Designing a nanobody against an AraC family ligand binding domain

The target is an AraC family ligand binding domain-containing protein from Agathobaculum.

Target sequence: MRIVDTGVLTPSFMDFSLPSEFAKSALYYCPQFGQFICNSDYRIERNGIDQYLLIYINSGSLCIRTDGMAVEAHEGEIALFDCRKPHCCWCPDKVDFYWFHFNGASSKQYTEYLTERFGLVHEKQPMIFRQRRSGRFRSDFTVSDVICLLKNAEWALTLSWGSKRIDTKVCP

Starting nanobody, numbered sequentially rather than by an antibody scheme: QVQLVESGGGLVQAEGSLRLSCLVSGDVKFLNGLGWYRQAPGKQREFVARIYWGGRTRYADSVRGRFTISKDNSKKTLYLQMGSLQPEDTAVYYCRLVWDGIYWGQGTQVTVSS

A model of the two together, with the target as the first chain:
């Protein structure tokens, strides 16, 4: 897929997937995804996309402003937000990040829950918090759980992933 | 327009304590994307501490356990409580905000004598 975004460097890639009618009705699905390697010319402003966006920072940092919040996501961190709202992402220096848009199933509810609790930026959590049950509802559910749910719905995404997967860096 | 003003620096003896403040002025809705950086003479500016939405924090290894970052949204102020100060902590300390761009304060000098 040819990339036309300013500041996106040559080794970057992205691709699209058309979800089946079944996937749209019953599964999580990923209509677009990629890995962007950017310089400081990178800046995008978007709104009105009926999808949610998950970003994993492989190196460098990415600035994000949306929904009255602004944050810088650093190496090893995850950003998660609602693309229907106005949002701006820009690279202050250099960044290498994986990204995927997703929707379906409980995507709205999970995104709202995590954003209300933790804001836009999350740390990759050890699975140890999943062992805290009963009265620890919030600590049993993280952004890593969303990624694992999307990985577990992989049969709907299999044709679009190829050999480019981010789950080994984000989901244990 | 967004402005950041640091205060609370000064001269302190080793093992002493200081509390830095960073007042954020301008049209900033929430104190997100805030952190402290420092620059020692002849060195590059380095990360010290960062605070996220909901109060989660991250520290450089060199200050973990000695420094505590906090914020007060109602006062639009970021704090850095510095304890067990060592001469190696001598630097100009800067606060940094991400909002519609990246903003830095003018810095406040911290000098730790032996």
């Amino acid at each position: 897929m040819r990339i036309v975004d300013t500041g996106v460097l040559t080794p970057s890639f992205m691709d699209f997937s058309l979800p089946s009618e079944f996937a749209k009705s019953a599964l999580y699905y990923c209509p677009q995804f990629g890995q962007f390697i950017c310089n400081s010319d990178y800046r995008i402003e978007r709104n009105g996309i009926d999808q949610y966006l998950l970003i994993y920072i492989n190196s460098g940092s990415l600035c994000i402003r949306t929904d009255g919040m602004a944050v810088e996501a650093h190496e090893g961190e995850i950003a998660l937000f609602d693309c229907r709202k106005p949002h701006c992402c820009w690279c202050p220096d250099k960044v290498d990040f994986y990204w995927f848009h997703f929707n379906g199933a409980s995507s709205k509810q999970y995104t709202e829950y995590l954003t209300e609790r933790f804001g836009l930026v999350h740390e990759k959590q050890p699975m140890i918090f999943r062992q805290r049950r009963s009265g620890r509802f919030r600590s049993d559910f993280t952004v890593s759980d969303v990624i694992c749910l999307l990985k577990n719905a992989e049969w709907a995404l299999t044709l679009s992933w190829g050999s480019k997967r981010i789950d080994t860096k984000v989901c244990p | 327009q967004v402005q950041l003003v640091e205060s609370g620096g000064g001269l302190v003896q080793a093992e002493g304590s200081l509390r830095l403040s960073c007042l954020v002025s301008g049209d900033v809705k929430f104190l997100n994307g805030l952190g402290w950086y420092r620059q020692a003479p002849g060195k590059q500016r380095e990360f010290v501490a960062r605070i996220y939405w909901g109060g989660r924090t991250r520290y450089a290894d060199s200050v973990r356990g000695r420094f505590t970052i906090s914020k007060d949204n109602s006062k639009k102020t970021l704090y850095l409580q510095m304890g067990s100060l060592q001469p190696e902590d001598t630097a100009v300390y800067y606060c940094r905000l991400v909002w519609d761009g990246i903003y830095w304060g003018q810095g406040t000098q911290v000098t730790v004598s032996s």

All structures and binding changes described here are computational predictions, not measurements.

The first design makes two substitutions in the binder's CDR1, L31N and N32S. L31 has no steady contact, and N32 only grazes target M69 and A70. The result is probably a better binder, and it becomes the template, the design on which further substitutions are made. Both new side chains touch the target lightly, but binder G33 gains a backbone-to-backbone hydrogen bond with target A70. The benefit may come from how the loop settles against this strand.

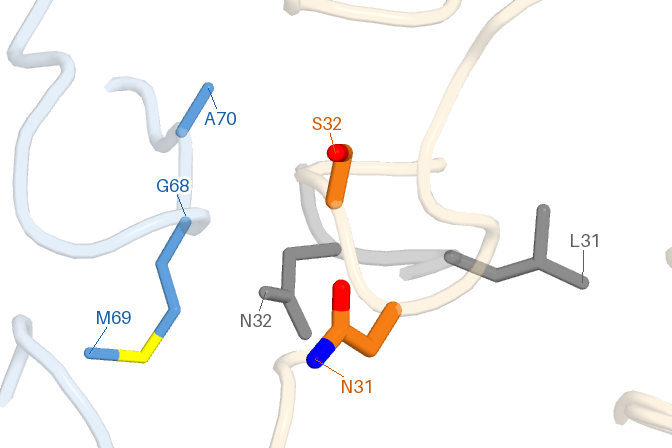
N32S and L31N beside target G68, M69 and A70, with old side chains gray, new ones orange and target residues blue. Here and below, any dashes link polar atoms that lie close in one sampled model; the description keeps to bonds found in a majority of the models.

Design 2 combines K29T, Y52M, R56Y and R96H. K29 brushes target G68, Y52 hydrogen-bonds to target E77, and R56 and R96 form salt bridges with target E123 and E72, respectively. The variant is predicted to be a weaker binder. M52 loses the hydrogen bond, Y56 has no steady partner, and H96 offers E72 only a hydrogen bond. Removing positive charges from an acidic surface is a plausible cause.

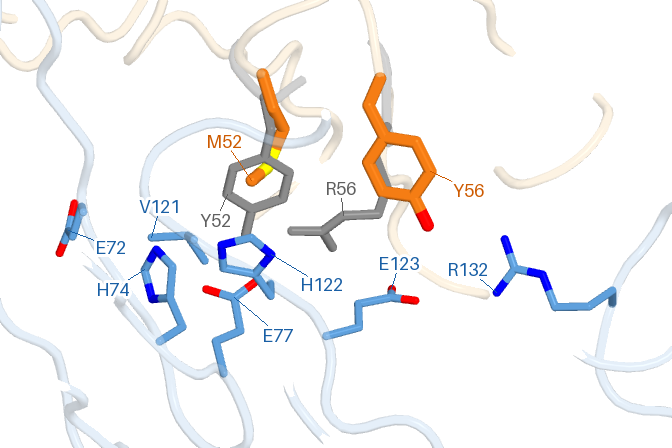
R56Y and Y52M with target E72, H74, E77, V121 and E123.

Design 3 pairs R56K in CDR2 with I102T in CDR3. Besides its salt bridge, R56 hydrogen-bonds to the backbone of target V121, while I102 rests against target C63 and P92. The pair is a predicted loss for binding. Both new residues make only glancing contacts. Lysine keeps the charge but lacks arginine's broad hydrogen-bonding head, and threonine offers less nonpolar surface, so either could be responsible.

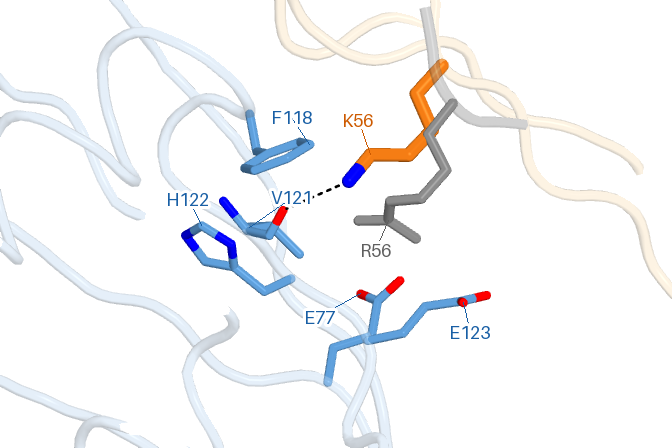
R56K with target F118, V121 and E123.

Design 4 introduces G54N, D100A and G101Y. G54 has no steady contact, D100 lightly touches target R43, R65 and W90, and G101 grazes W90. This is probably a much worse binder. N54 gains hydrogen bonds to the backbone of target R117 and F118, and the other two positions stay peripheral. These contacts do not explain the drop.

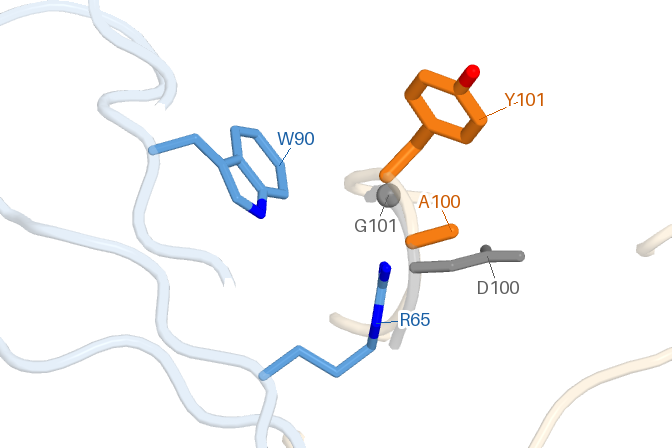
D100A and G101Y near target R65 and W90.

Design 5 carries W53R, W99F and D100G. W53 covers target M69, E116, F118 and G119, W99 lies along target R65, G68, M69 and A70, and D100 sits at the margin. The variant is modelled as a severely compromised binder, with no reliable placement on the target. Replacing both tryptophans at once may remove too much contact surface.

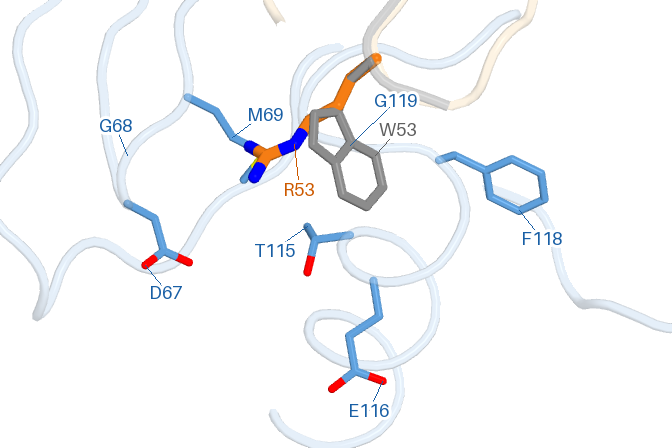
W53R, with the variant laid onto the earlier design's pose, near target M69, E116, F118 and G119.

Design 6 makes S32M, G33P, R58P and V98T. S32 brushes target A70, G33 bonds to its backbone, R58 grazes target E75 and E77, and V98 nestles against target C63 and W90. The set is a large predicted loss, and no convincing complex emerges. Proline has no backbone NH and restricts the chain, so it could disrupt the pairing at position 33. Threonine also brings a hydroxyl to a nonpolar patch.

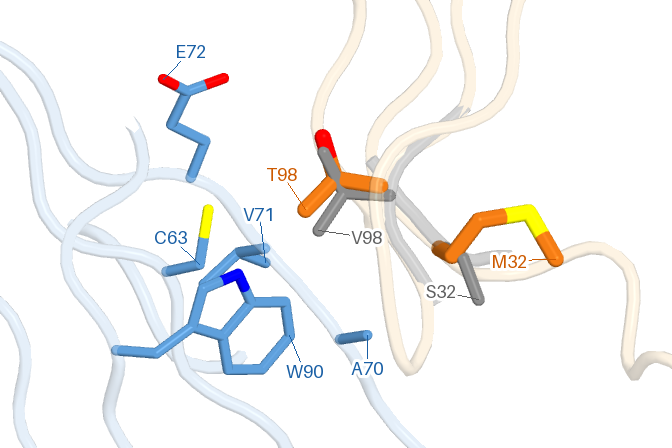
V98T and S32M, with the variant laid onto the earlier design's pose, near target C63, A70 and W90.

Design 7 combines G54A, R56K and V98I. G54 is free of steady contacts, R56 engages target V121 and E123, and V98 meets target C63 and W90. The result is probably a worse binder. A54 reaches target F118, and I98 keeps valine's partners. K56 retains the salt bridge but not the bond to the V121 backbone, which suggests that charge alone may not replace arginine here.

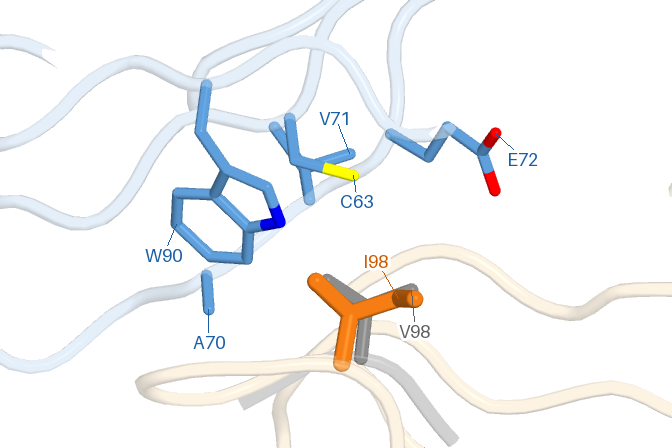
V98I with target C63, V71, E72 and W90.

Design 8 introduces R50T, R56N, W99L and D100Y. R50 hydrogen-bonds to target H74, R56 holds target V121 and E123, W99 spans target R65 to A70, and D100 makes only light contacts. The variant is expected to be a far weaker binder. T50 and N56 scarcely reach the target, while L99 is left with a backbone hydrogen bond to R65. Y100 leans against R65 and other contacts appear around H74, but these apparently cannot replace what the longer side chains supplied.

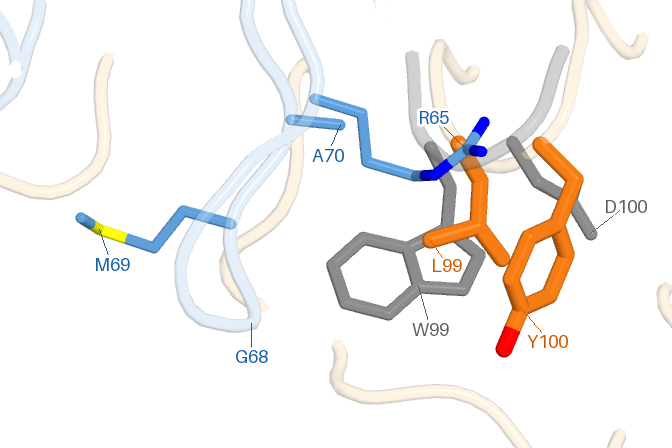
W99L and D100Y with target R65, G68, M69 and A70.

Design 9 pairs R56Y with W99A, changing the arginine that bridges to target E123 and the tryptophan that lies along target R65 to A70. The pair is a large computed loss for binding. Y56 finds no steady partner, A99 only skims the surface, and binder G33 loses its bond to A70. Design 2 also contains R56Y and suffers less, which points toward W99 without isolating it.

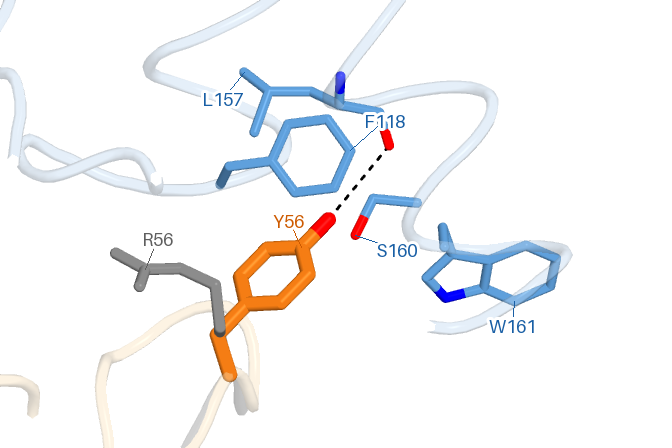
R56Y, with the old binder laid onto the new pose, near target F118, L157, S160 and W161.

Design 10 makes Y52G and W99G. Y52 contacts target E77 and V121, and W99 covers the stretch from target R65 to A70. This is probably a far worse binder. Glycine preserves little of either interaction, and the bond between binder G33 and A70 disappears again. W99 may therefore help hold CDR1 against the target as well as supplying its own contacts.

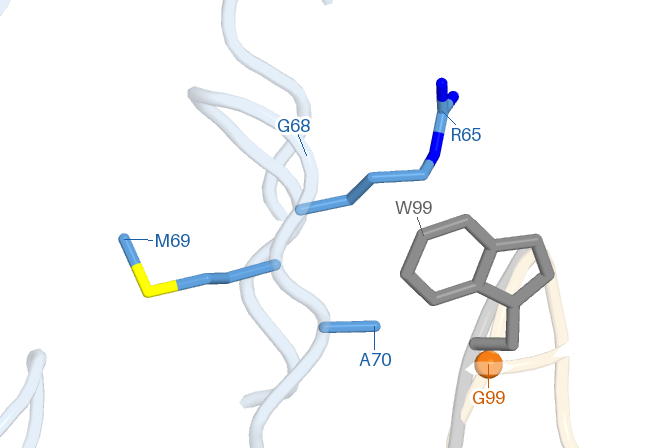
W99G with target R65, G68, M69 and A70.

Design 11 carries K29D, G33E and W53N. K29 grazes target G68, G33 pairs with target A70, and W53 spreads over target M69, E116, F118 and G119. The variant is predicted to be a poorer binder. D29 settles against G68, and E33 adds contact with target V71 and a hydrogen bond to the backbone of target E72. However, E33 also lies close to the negative charge of E72, and N53 keeps only M69. Either could offset the gains.

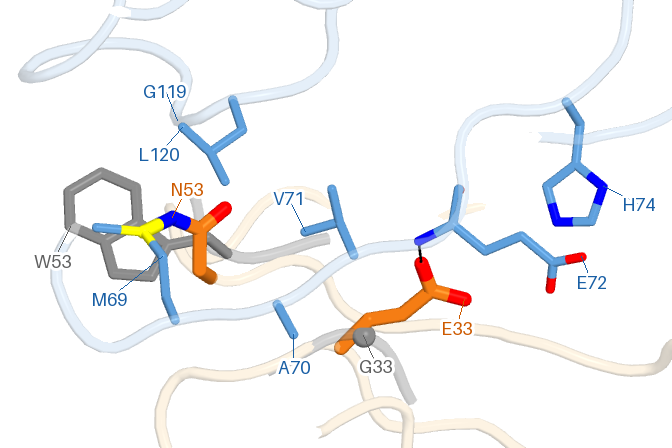
W53N and G33E with target M69, A70, V71, E72 and G119.

Design 12 combines K29E, R50I, G54T and R96P. K29 and G54 make little or no contact, whereas R50 bonds to target H74 and R96 bridges to target E72. The set is a large predicted loss, and its position on the target is uncertain. Proline at 96 removes the salt bridge and may distort the base of CDR3, although the other substitutions could contribute.

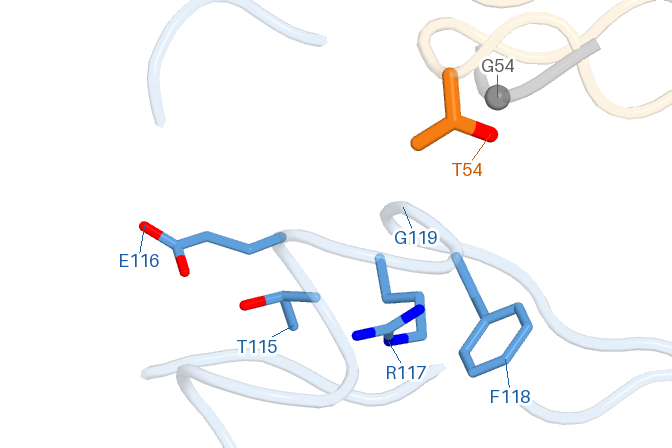
G54T near target E116, R117, F118 and G119.

Design 13 introduces S32N, V98F and I102L. S32 brushes target A70, while V98 and I102 share the patch formed by target C63, W90 and P92. The result is probably a much worse binder, and no dependable complex is obtained. Asparagine at 32 was accommodated in the starting nanobody, so suspicion falls on CDR3, where phenylalanine may be too bulky for position 98.

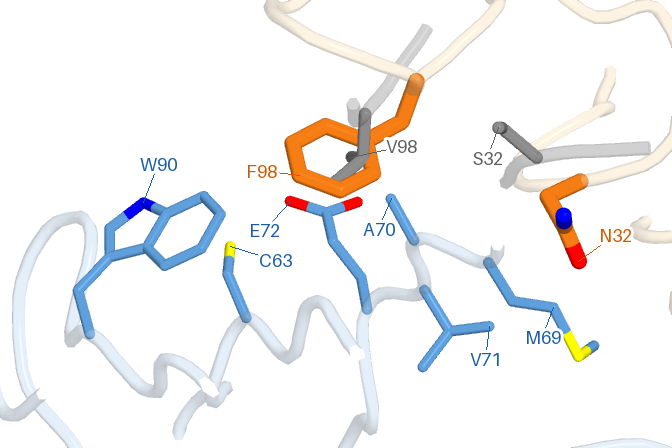
V98F and S32N near target C63, A70, V71 and W90.

Design 14 makes G33D, Y52L, W53D and G101R. G33 pairs with target A70, Y52 bonds to target E77, W53 covers target M69, F118 and their neighbors, and G101 grazes target W90. The variant is modelled as an improved binder and becomes the template. D33 keeps the A70 pairing, touches target V71 and hydrogen-bonds to the backbone of target E72. L52, D53 and R101 contact little, but other binder residues rearrange. R50 leaves target H74 for the E72 backbone, R56 gives up its salt bridge and bonds to the F118 backbone, and the backbone of D100 bonds to target R43. These hydrogen bonds may outweigh the lost aromatic contacts. Design 11 made similar changes at 33 and 53, so the shorter aspartate at 33 or the accompanying substitutions may matter.

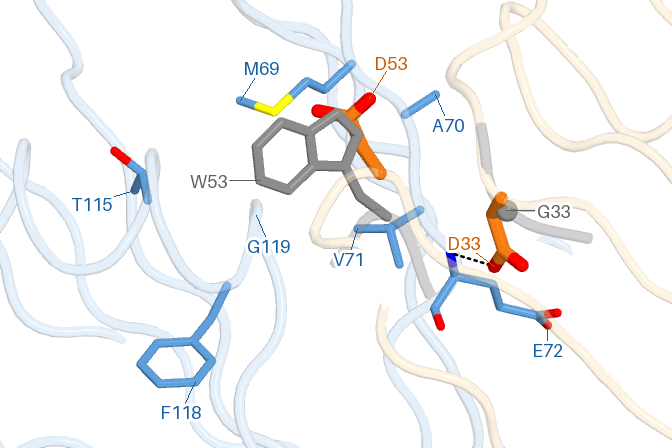
W53D and G33D with target M69, A70, V71, E72 and F118.

Design 15 adds K29N, F30M and G54L. K29 only brushes target G68, and neither F30 nor G54 has a steady partner. The set is a predicted gain for binding and becomes the template. N29 hydrogen-bonds to the G68 backbone and lies against target M69, while binder S32 now bonds to the backbone of target A70. M30 makes no steady contact. L54 covers target F118 and G119, plausibly restoring nonpolar contact once supplied by W53. Earlier substitutions at 54 all had that tryptophan beside them, so the benefit may depend on context.

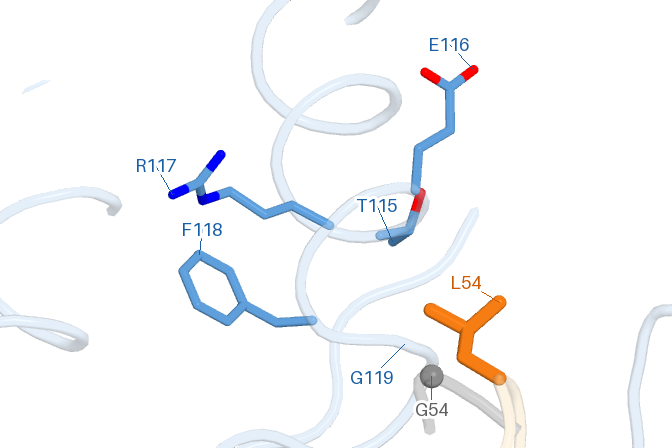
G54L with target R117, F118 and G119.

Design 16 carries N29G, S32R, W99Y and D100Y. N29 and S32 bond to the backbone of target G68 and A70, respectively, W99 covers target R65, G68 and M69, and D100 bonds to target R43. This is probably a far worse binder. G29 loses contact, R32 bonds to G68 instead of A70, and both tyrosines rest against R65 alone. Binder D53 also loses its hold on target G119 and L120, suggesting that the disturbance spreads across the interface.

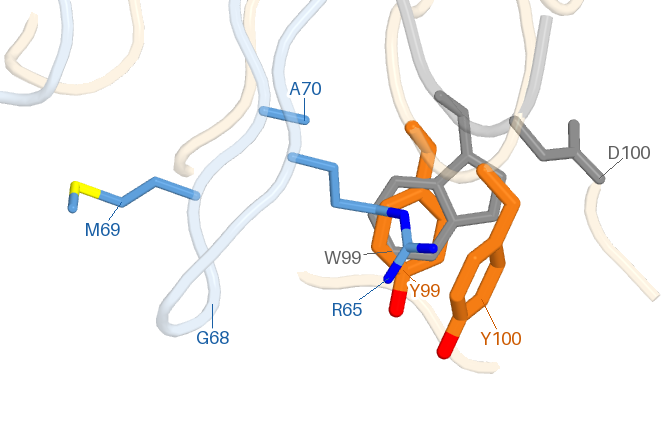
W99Y and D100Y with target R65, G68, M69 and A70.

Design 17 pairs R50S with I102W. R50 bonds to the backbone of target E72 and bridges to target E77, while I102 touches target W90 and P92. The variant is predicted to bind about as well as the template, which is retained. S50 loses contact, but W102 extends to target C63 and E72, and binder R56 forms salt bridges with E77 and target E123. Gains and losses may roughly cancel.

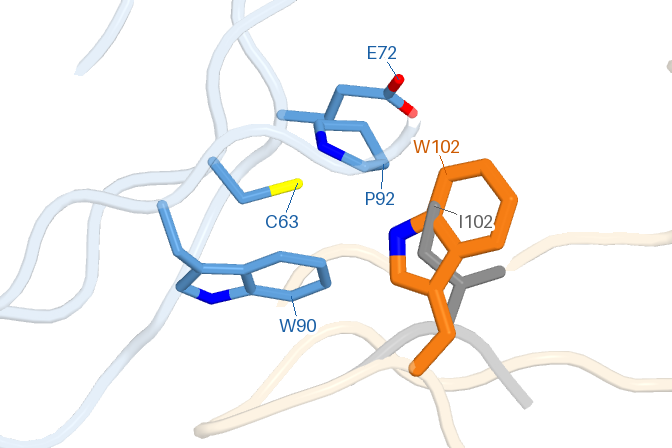
I102W with target C63, E72, W90 and P92.

The best design overall is design 15, which is predicted to bind far better than the start and has a confidently modelled interface. It carries K29N, F30M, L31N, N32S, G33D, Y52L, W53D, G54L and G101R.

Final sequence: QVQLVESGGGLVQAEGSLRLSCLVSGDVNMNSDLGWYRQAPGKQREFVARILDLGRTRYADSVRGRFTISKDNSKKTLYLQMGSLQPEDTAVYYCRLVWDRIYWGQGTQVTVSS

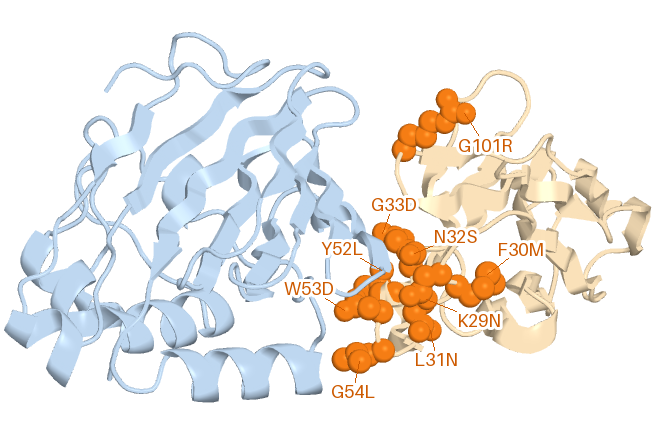
The final complex, with the target pale blue, the binder pale orange and side chains that differ from the start as orange spheres.

Because the substitutions come in groups, the preferences at single positions are inferences. The predictions favor a binder that hydrogen-bonds to the exposed backbone from target G68 to E72, using small polar residues such as N29, S32 and D33. They also favor nonpolar cover on both sides of this stretch. Binder L54 covers target F118 and G119, with D53 bonding to the backbone of target L120 nearby. Binder V98 and I102 occupy the patch around target C63, W90 and P92, where position 98 appears to need a compact hydrophobic residue and position 102 can accommodate tryptophan. Binder W99 lies along target R65, G68 and M69, and every design that replaces it is predicted to be far worse.

Arginines suit the acidic part of the site, with binder R96 facing target E72 and binder R50 and R58 facing target E77, although R50 appears replaceable when other contacts compensate. Binder R56 bonds to the backbone of target F118 and V121, and no design that replaces it, even with lysine, matches its template. The predictions argue against shrinking W99, giving up R56 or R96, crowding position 98, or placing proline at 33 or 96.